# Reading a nanobody interface on a DUF4279 domain protein from *Microbacterium*

Target, the DUF4279 domain-containing protein: MEDESGGLPAEADDAETTVDVDVDAEDEDDDFGWVIVTLTVFAPVAIDKLSAFEWTGEAKDGVRSYGLGTIRIDEPDTDRRVHALDSAVSTLLDLLSDVPREVLFDEASFVRLFMTFGRGAQTLLPALIQKIAAVNATVWIDT

Starting nanobody: DVQLQASGGGSVQAGGSLRLSCVASQNIRLDPFSGWYRQVPGSQRERVALIRFDRIRYAGSVEGRFTISRDNAKNSIYLQMNNLKPEDSAVYYCRAIDYDFYWGQGTQVTVSS

Co-folded model of the target and the binder:
Amino acid sequence: MEDESGGLPAEADDAETTVDVDVDAEDEDDDFGWVIVTLTVFAPVAIDKLSAFEWTGEAKDGVRSYGLGTIRIDEPDTDRRVHALDSAVSTLLDLLSDVPREVLFDEASFVRLFMTFGRGAQTLLPALIQKIAAVNATVWIDT
Amino acid sequence: DVQLQASGGGSVQAGGSLRLSCVASQNIRLDPFSGWYRQVPGSQRERVALIRFDRIRYAGSVEGRFTISRDNAKNSIYLQMNNLKPEDSAVYYCRAIDYDFYWGQGTQVTVSS
């Protein structure tokens, strides 16, 4: 049975014709709804749990450097993008779950959550903000 | 151990062209975030062109005249600068952001009237 929830057929306004669209003038519409997040940890000591993420190969100036990952989100729907961002950042932060707090909160340590994005709002939910703070992460944004 | 190496600057007359190159060390990824900045003595560095994966953004003052591109096989970015004006004279720096932040050494561009 065709249900009444889809009451108006999509073809009700099929007569409308797109006459003149300058696609070259509108090429930045693809710039909407994307986010890139990257998590990095700098520490004054080796972090054994993160050894697979060390990207420099050796300490530089007494600092060990760990690249935890980069996640790209392409989601034009704003509500879905809020959820995708929350999930992506949480996934990265969970890699730090077993790192001792004294290492993450050492004054010589630096946990950085880098974020860059195109057009569209990005929302950090309160629970996510608490997770970010719990690992002593600084959020750095550059667009 | 040079992490980003910029080159291709020089002196040209107004209306001329230059092509800048920036080669990154193999441990640096250019695809998440890279681009070109410029600085005139006494001013802050200003953004000229960015490329973030497949998204490109230009400063309004250079749009239509400058083209940024990336060659992942050579781990390089480029800036093709056409129809150069005296106000384009600056030290040009490449930048990359992956797990850390990198700046190249500057390359001077001088455009004479």

Nothing here has been measured: the structures are modelled, and each effect on binding is a computed judgement of how favorable a structure prediction model finds the interface. Residues are numbered sequentially along each chain as shown.

## Positions 53 and 101: CDR2 and CDR3 on the strands

What happens when two of the nanobody's phenylalanines are replaced together, F53->V in CDR2 and F101->R in CDR3? In the starting design, F53 lies against the target's I36 and R72, while F101 covers the target's R112, F114 and W140. The modelled interaction gets stronger, so this variant becomes the current lead. V53 keeps its contact with I36 but gives up R72, and R101 keeps only W140. The nanobody also shifts, and its R55 no longer sits close to the like-charged R72 of the target. Easing that repulsion may help, but the two mutations came together and the credit can't be divided.

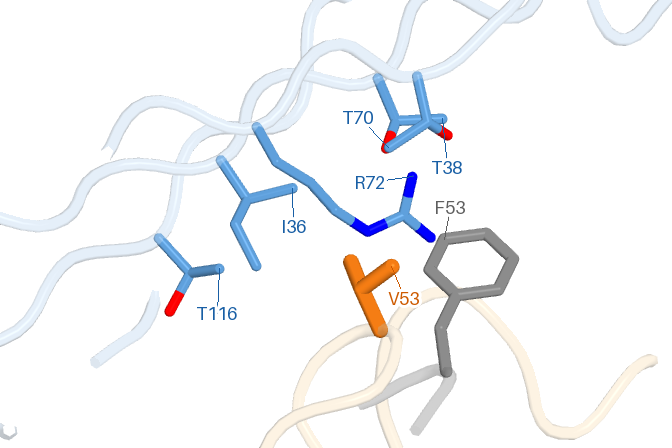
F53->V, with the old side chain in gray, the new one in orange and the target's I36, T38, T70, R72 and T116 in blue. Only one of the repeated predictions is pictured each time, with dashes for its possible hydrogen bonds; a bond that most other predictions lack is treated as absent in the text.

Could a different pairing of large and small suit this surface, with V53->F restoring the CDR2 ring and F33->L trimming one in CDR1? In the current lead, V53 rests on the target's I36 and F33 touches its D142. This variant is predicted to weaken binding severely, and the lead stays as it was. F53 now reaches W34, I36, R72, I73 and D74, and L33 lands on I36, but in a different overall pose. Broader contact at position 53 evidently doesn't make up for the rearrangement, though the pair can't show which mutation does the harm.

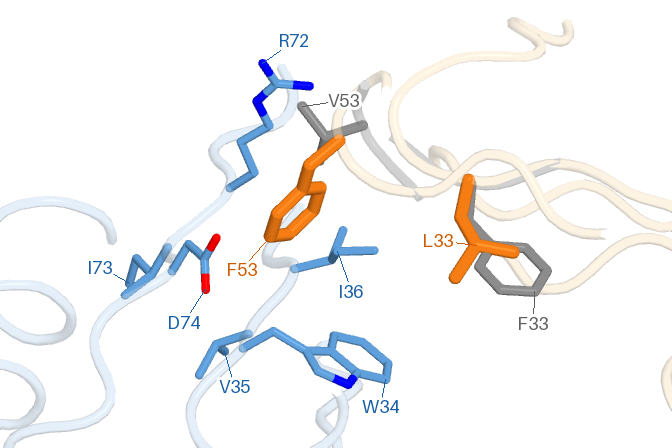
V53->F and F33->L, drawn with the target's W34, V35, I36, R72, I73 and D74.

What if position 53 carries a charge instead, through V53->K? The valine it replaces touches the target's I36, a purely greasy neighbor. The mutation is expected to hurt badly, and it is not kept. The model can't settle on a reliable placement for the variant, so there are no new contacts to read. A likely reason is that lysine's positive charge gains nothing from isoleucine.

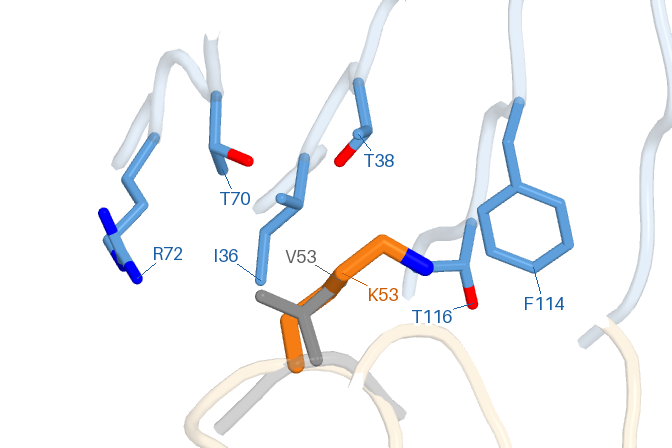
V53->K, laid onto the earlier design's pose beside the target's I36, T38, T70, R72, F114 and T116.

## CDR1: positions 32, 33 and 29

Does P32 in CDR1 do enough with its place against the target's F114, or would P32->L do more? Here the modelled interaction gets much stronger, and the leucine is carried forward in a new current lead. L32 still touches F114 and now reaches T38 as well. Elsewhere, the nanobody's F33 gains contact with T143, and its R101 forms a salt bridge with D142, while R52 lets go of T116. Leucine's longer greasy side chain probably covers this patch better than proline does.

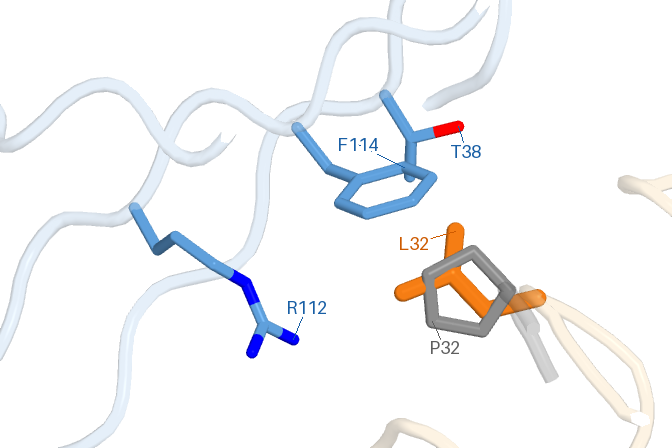
P32->L, with the target's T38, R112 and F114.

How much do two other CDR1 side chains matter? One variant combines R29->F with F33->L. In the current lead, R29 packs against the target's W55, and F33 touches F114, D142 and T143. Together the mutations are predicted to weaken binding drastically, and the lead is unchanged. No dependable pose emerges. Losing the aromatic ring at position 33 is a plausible cause, but R29->F changes at the same time, so neither can be blamed alone.

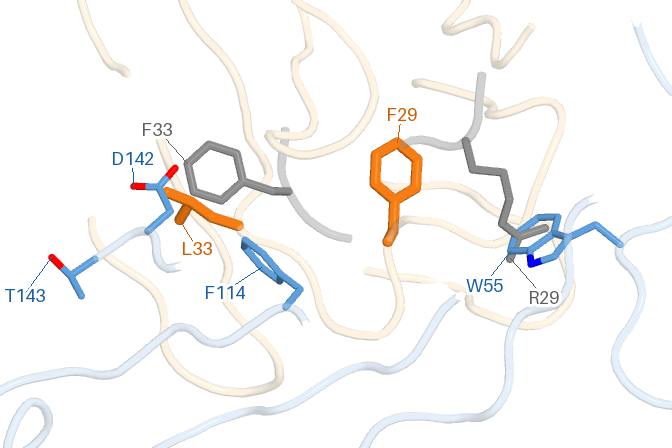
F33->L and R29->F, with the target's W55, F114, D142 and T143.

## CDR2: positions 55 and 57

Can a neutral side chain stand in for an arginine in CDR2? R55->N tests this on its own. R55 lies against the target's W34 and forms a salt bridge with its D74. The modelled interaction gets far weaker, and the arginine stays. N55 still touches W34, but the salt bridge is gone, and the neighboring D54 no longer packs against R72. Since asparagine carries no charge, the lost pairing with D74 is the likeliest explanation.

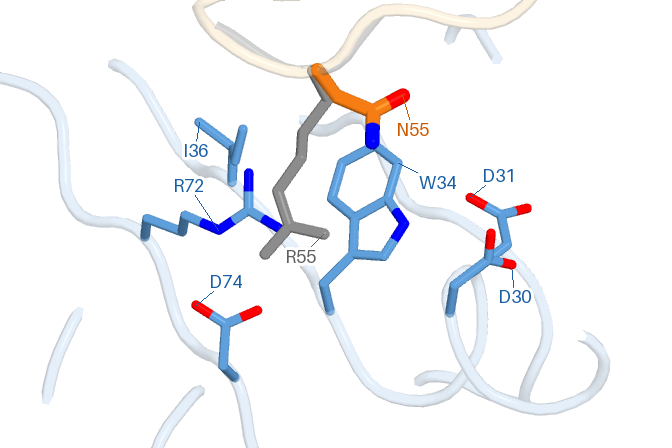
R55->N, with the target's D30, D31, W34, I36, R72 and D74.

Is the same true of another CDR2 arginine, two positions along? R57->T replaces a residue that has no steady contact with the target in the current lead, although it paired with D31 in the starting design. The predicted effect is neutral, and the lead is kept. T57 makes no steady contact either, while R52 regains T116 and V53 touches T70. A side chain that rests on nothing probably has little to lose.

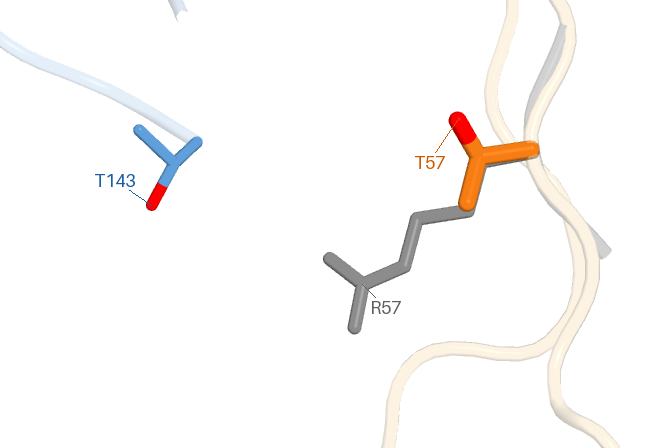
R57->T, with the target's T143.

## CDR3 with its CDR1 and CDR2 neighbors

What does the hydroxyl of Y99 contribute? Y99->F removes it, alongside R29->F in CDR1. In the current lead, Y99 nestles among the target's F42, A59, K60 and V63, and R29 touches W55. The pair is expected to hurt binding heavily, so neither mutation is retained. The variant has no trustworthy pose. Phenylalanine keeps the ring but loses tyrosine's polar group, and the other mutation removes a positive charge; which matters more is left open.

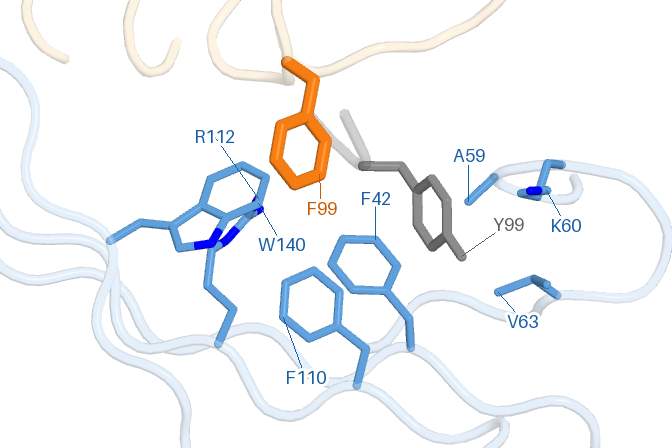
Y99->F, laid onto the earlier design's pose near the target's F42, A59, K60, V63, F110, R112 and W140.

Does the kind of charge matter in CDR2 and CDR3? R55->K keeps the positive sign, while R101->E reverses it. Before the change, R55 touches the target's W34 and pairs with D74; R101 touches W140 and pairs with D142. The modelled interaction becomes much weaker, and the current lead remains. K55 still touches W34 but pairs with D30 instead of D74 and sits close to the like-charged R72. E101 keeps W140 without the salt bridge. The pose shifts too, costing N27 its hydrogen bond to the backbone of A59. A glutamate facing the equally negative D142 is a likely problem, though the lysine may share the blame.

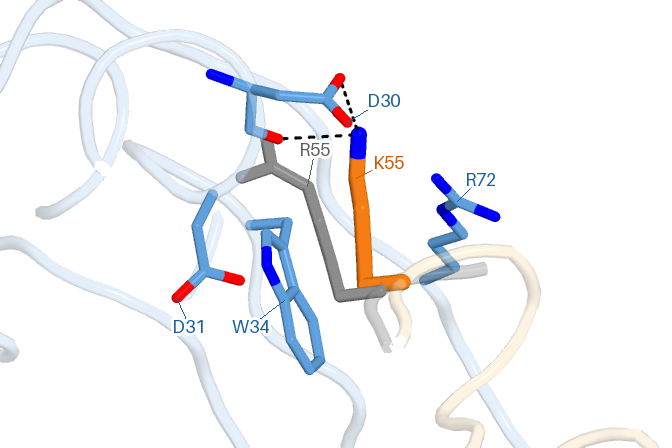
R55->K, with the target's D30, D31, W34 and R72.

## CDR2 once more: positions 57, 54, 55 and 53

Would a polar side chain at position 57 find a partner? R57->N starts from the same arginine without a steady contact. Binding is predicted to be essentially unchanged, and the mutation isn't adopted. N57 does form a hydrogen bond to the target's D31, and R52 again reaches T116. That new bond seems to add little at this spot.

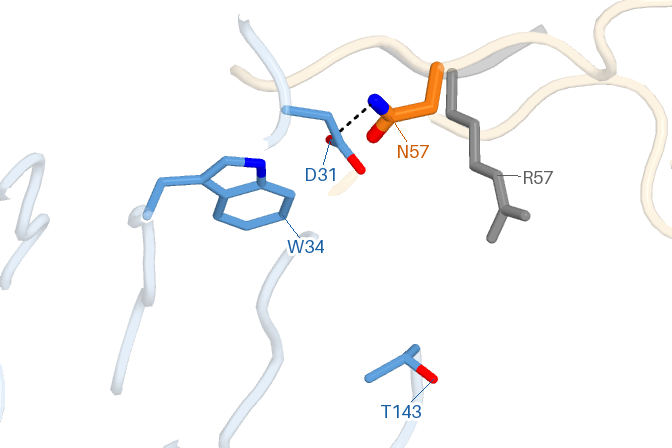
R57->N, with the target's D31, W34 and T143.

How exacting is the charged pair at the tip of CDR2? D54->E lengthens the acid, while R55->T removes the neighboring positive charge. D54 packs against the target's R72 and forms a salt bridge with it; R55 touches W34 and pairs with D74. Combined, the mutations are predicted to weaken binding profoundly, and the lead holds. The model offers no reliable pose. Threonine can't form the salt bridge to D74, which may be enough to explain the loss, while the effect of glutamate alone stays unknown.

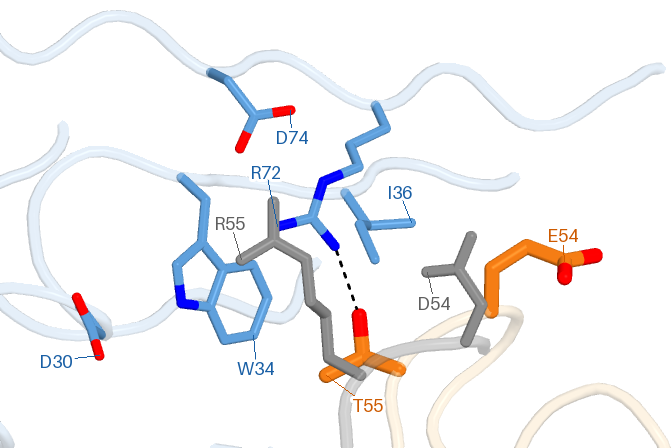
R55->T and D54->E, with the target's D30, W34, I36, R72 and D74.

And what does V53->F do by itself, now that L32 is in place? The valine touches the target's I36. This time the modelled interaction gets weaker, a clear drop but not a collapse, and valine stays. F53 reaches I36, T70, F114 and T116, yet the pose shifts: L32 loses T38, and D54 no longer packs against R72. The larger ring probably gains its contacts at its neighbors' expense.

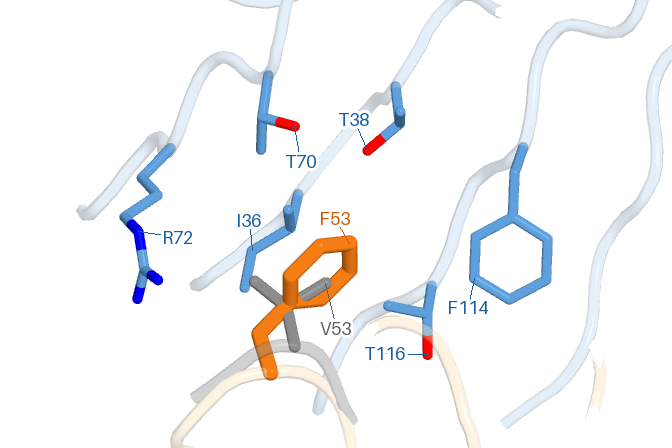
V53->F, with the target's I36, T38, T70, R72, F114 and T116.

## CDR3 and the aromatic neighbor in CDR1

Can CDR3 manage with a flexible greasy side chain and a small polar one? Y99->M and R101->S are made together. Y99 sits among the target's F42, A59, K60 and V63, while R101 touches W140 and pairs with D142. Binding is predicted to fall sharply, and both original residues stay. M99 holds on to F42 alone, and S101 only grazes W140. The pose also moves, and L32 loses F114. Serine is too short and uncharged to replace arginine's salt bridge, but methionine's share can't be separated out.

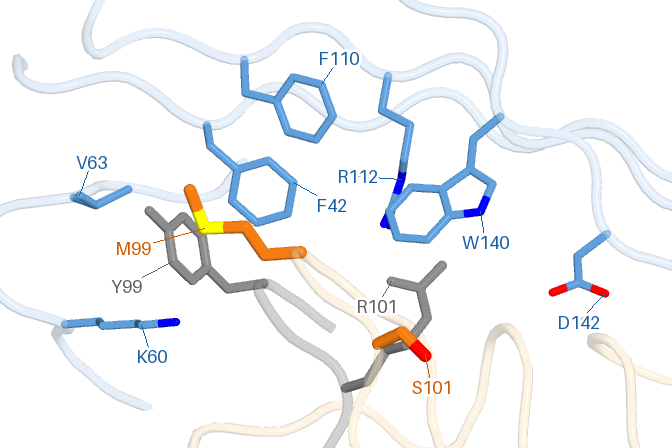
Y99->M and R101->S, with the target's F42, K60, V63, F110, R112, W140 and D142.

What about D98, whose backbone, rather than its side chain, hydrogen-bonds to the target's R112? D98->L changes an acid to a greasy residue. The mutation is expected to be highly damaging, and it is not carried forward. The model finds no dependable pose. The listed contact doesn't explain this, since leucine has a backbone too; losing a negative charge near R112 is one possibility.

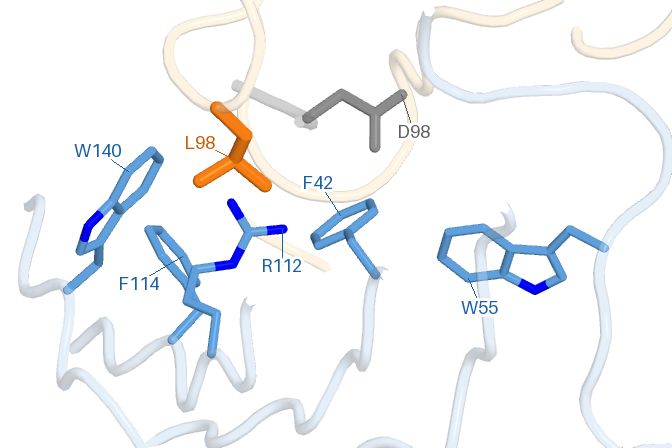
D98->L, laid onto the earlier design's pose by the target's F42, W55, R112, F114 and W140.

Does position 33 accept a more polar ring? F33->Y replaces the CDR1 phenylalanine that touches the target's F114, D142 and T143. Predicted binding stays level, and phenylalanine remains in the lead. Y33 touches the same residues, while the nanobody's R95 loses its salt bridge with D142 and V53 gains T70. Keeping an aromatic ring is probably what makes the exchange tolerable.

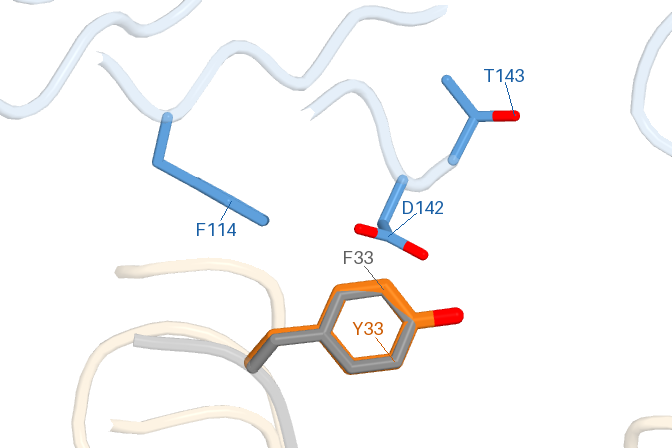
F33->Y, with the target's F114, D142 and T143.

Would a ring also work at position 97 in CDR3? I97->Y starts from an isoleucine against the target's F114, W140 and D142. The model sees no real difference, so the isoleucine stays. Y97 keeps those neighbors and adds a hydrogen bond to D142, but R95 loses its salt bridge with that same residue. The gain and the loss may roughly cancel.

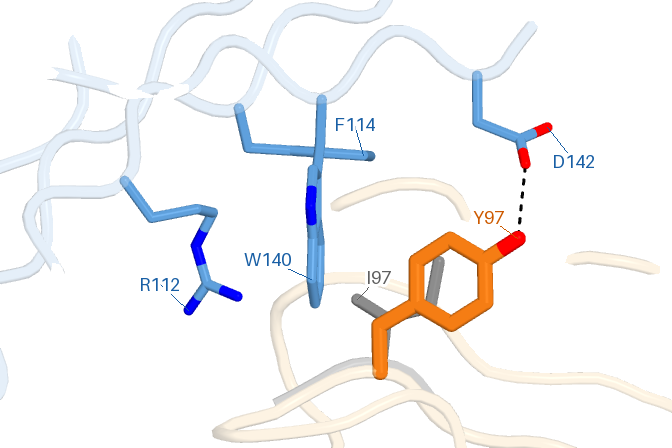
I97->Y, with the target's R112, F114, W140 and D142.

## The design that leads at the end

The best design overall is the lead that has stood since P32->L. It carries F53->V, F101->R and P32->L, and its predicted binding is much stronger than the starting nanobody's.

Final nanobody: DVQLQASGGGSVQAGGSLRLSCVASQNIRLDLFSGWYRQVPGSQRERVALIRVDRIRYAGSVEGRFTISRDNAKNSIYLQMNNLKPEDSAVYYCRAIDYDRYWGQGTQVTVSS

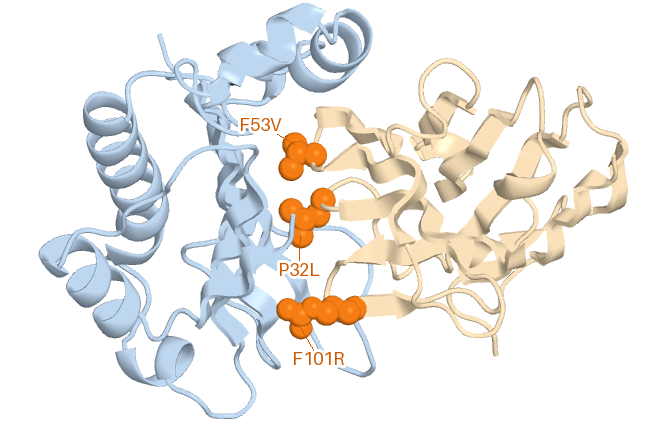
The whole final complex, with the target in pale blue, the nanobody in pale orange and the side chains that differ from the start as orange spheres.

## What this target wants from a binder

The predictions favor a binder that matches greasy side chains to the target's strands and places charges opposite their partners. At position 32, leucine suits the patch around F114 and T38. At position 53, a compact greasy valine on I36 is preferred: phenylalanine alone weakens the modelled interaction, and lysine is far worse. Position 33 appears to want an aromatic ring, as tyrosine matches phenylalanine, while leucine appears only in poor variants that carry a second mutation.

Charge placement looks just as important. R55, facing W34 and D74, is the best supported case, because asparagine alone is very harmful; lysine and threonine also do badly, but in combinations. R101 is favored beside W140 and D142, where glutamate and serine appear only in poor pairs. D54 opposite R72 and D98 near R112 are best left acidic, though glutamate at 54 was never tried alone. Y99 and R29 also look worth keeping, with the same caution about paired mutations.

Positions 57 and 97 leave more freedom, since the replacements tried there change little. What the predictions advise against is extra bulk at 53, a lost or reversed charge beside D74 or D142, and counting new contacts as progress when the rest of the interface has to move to make them.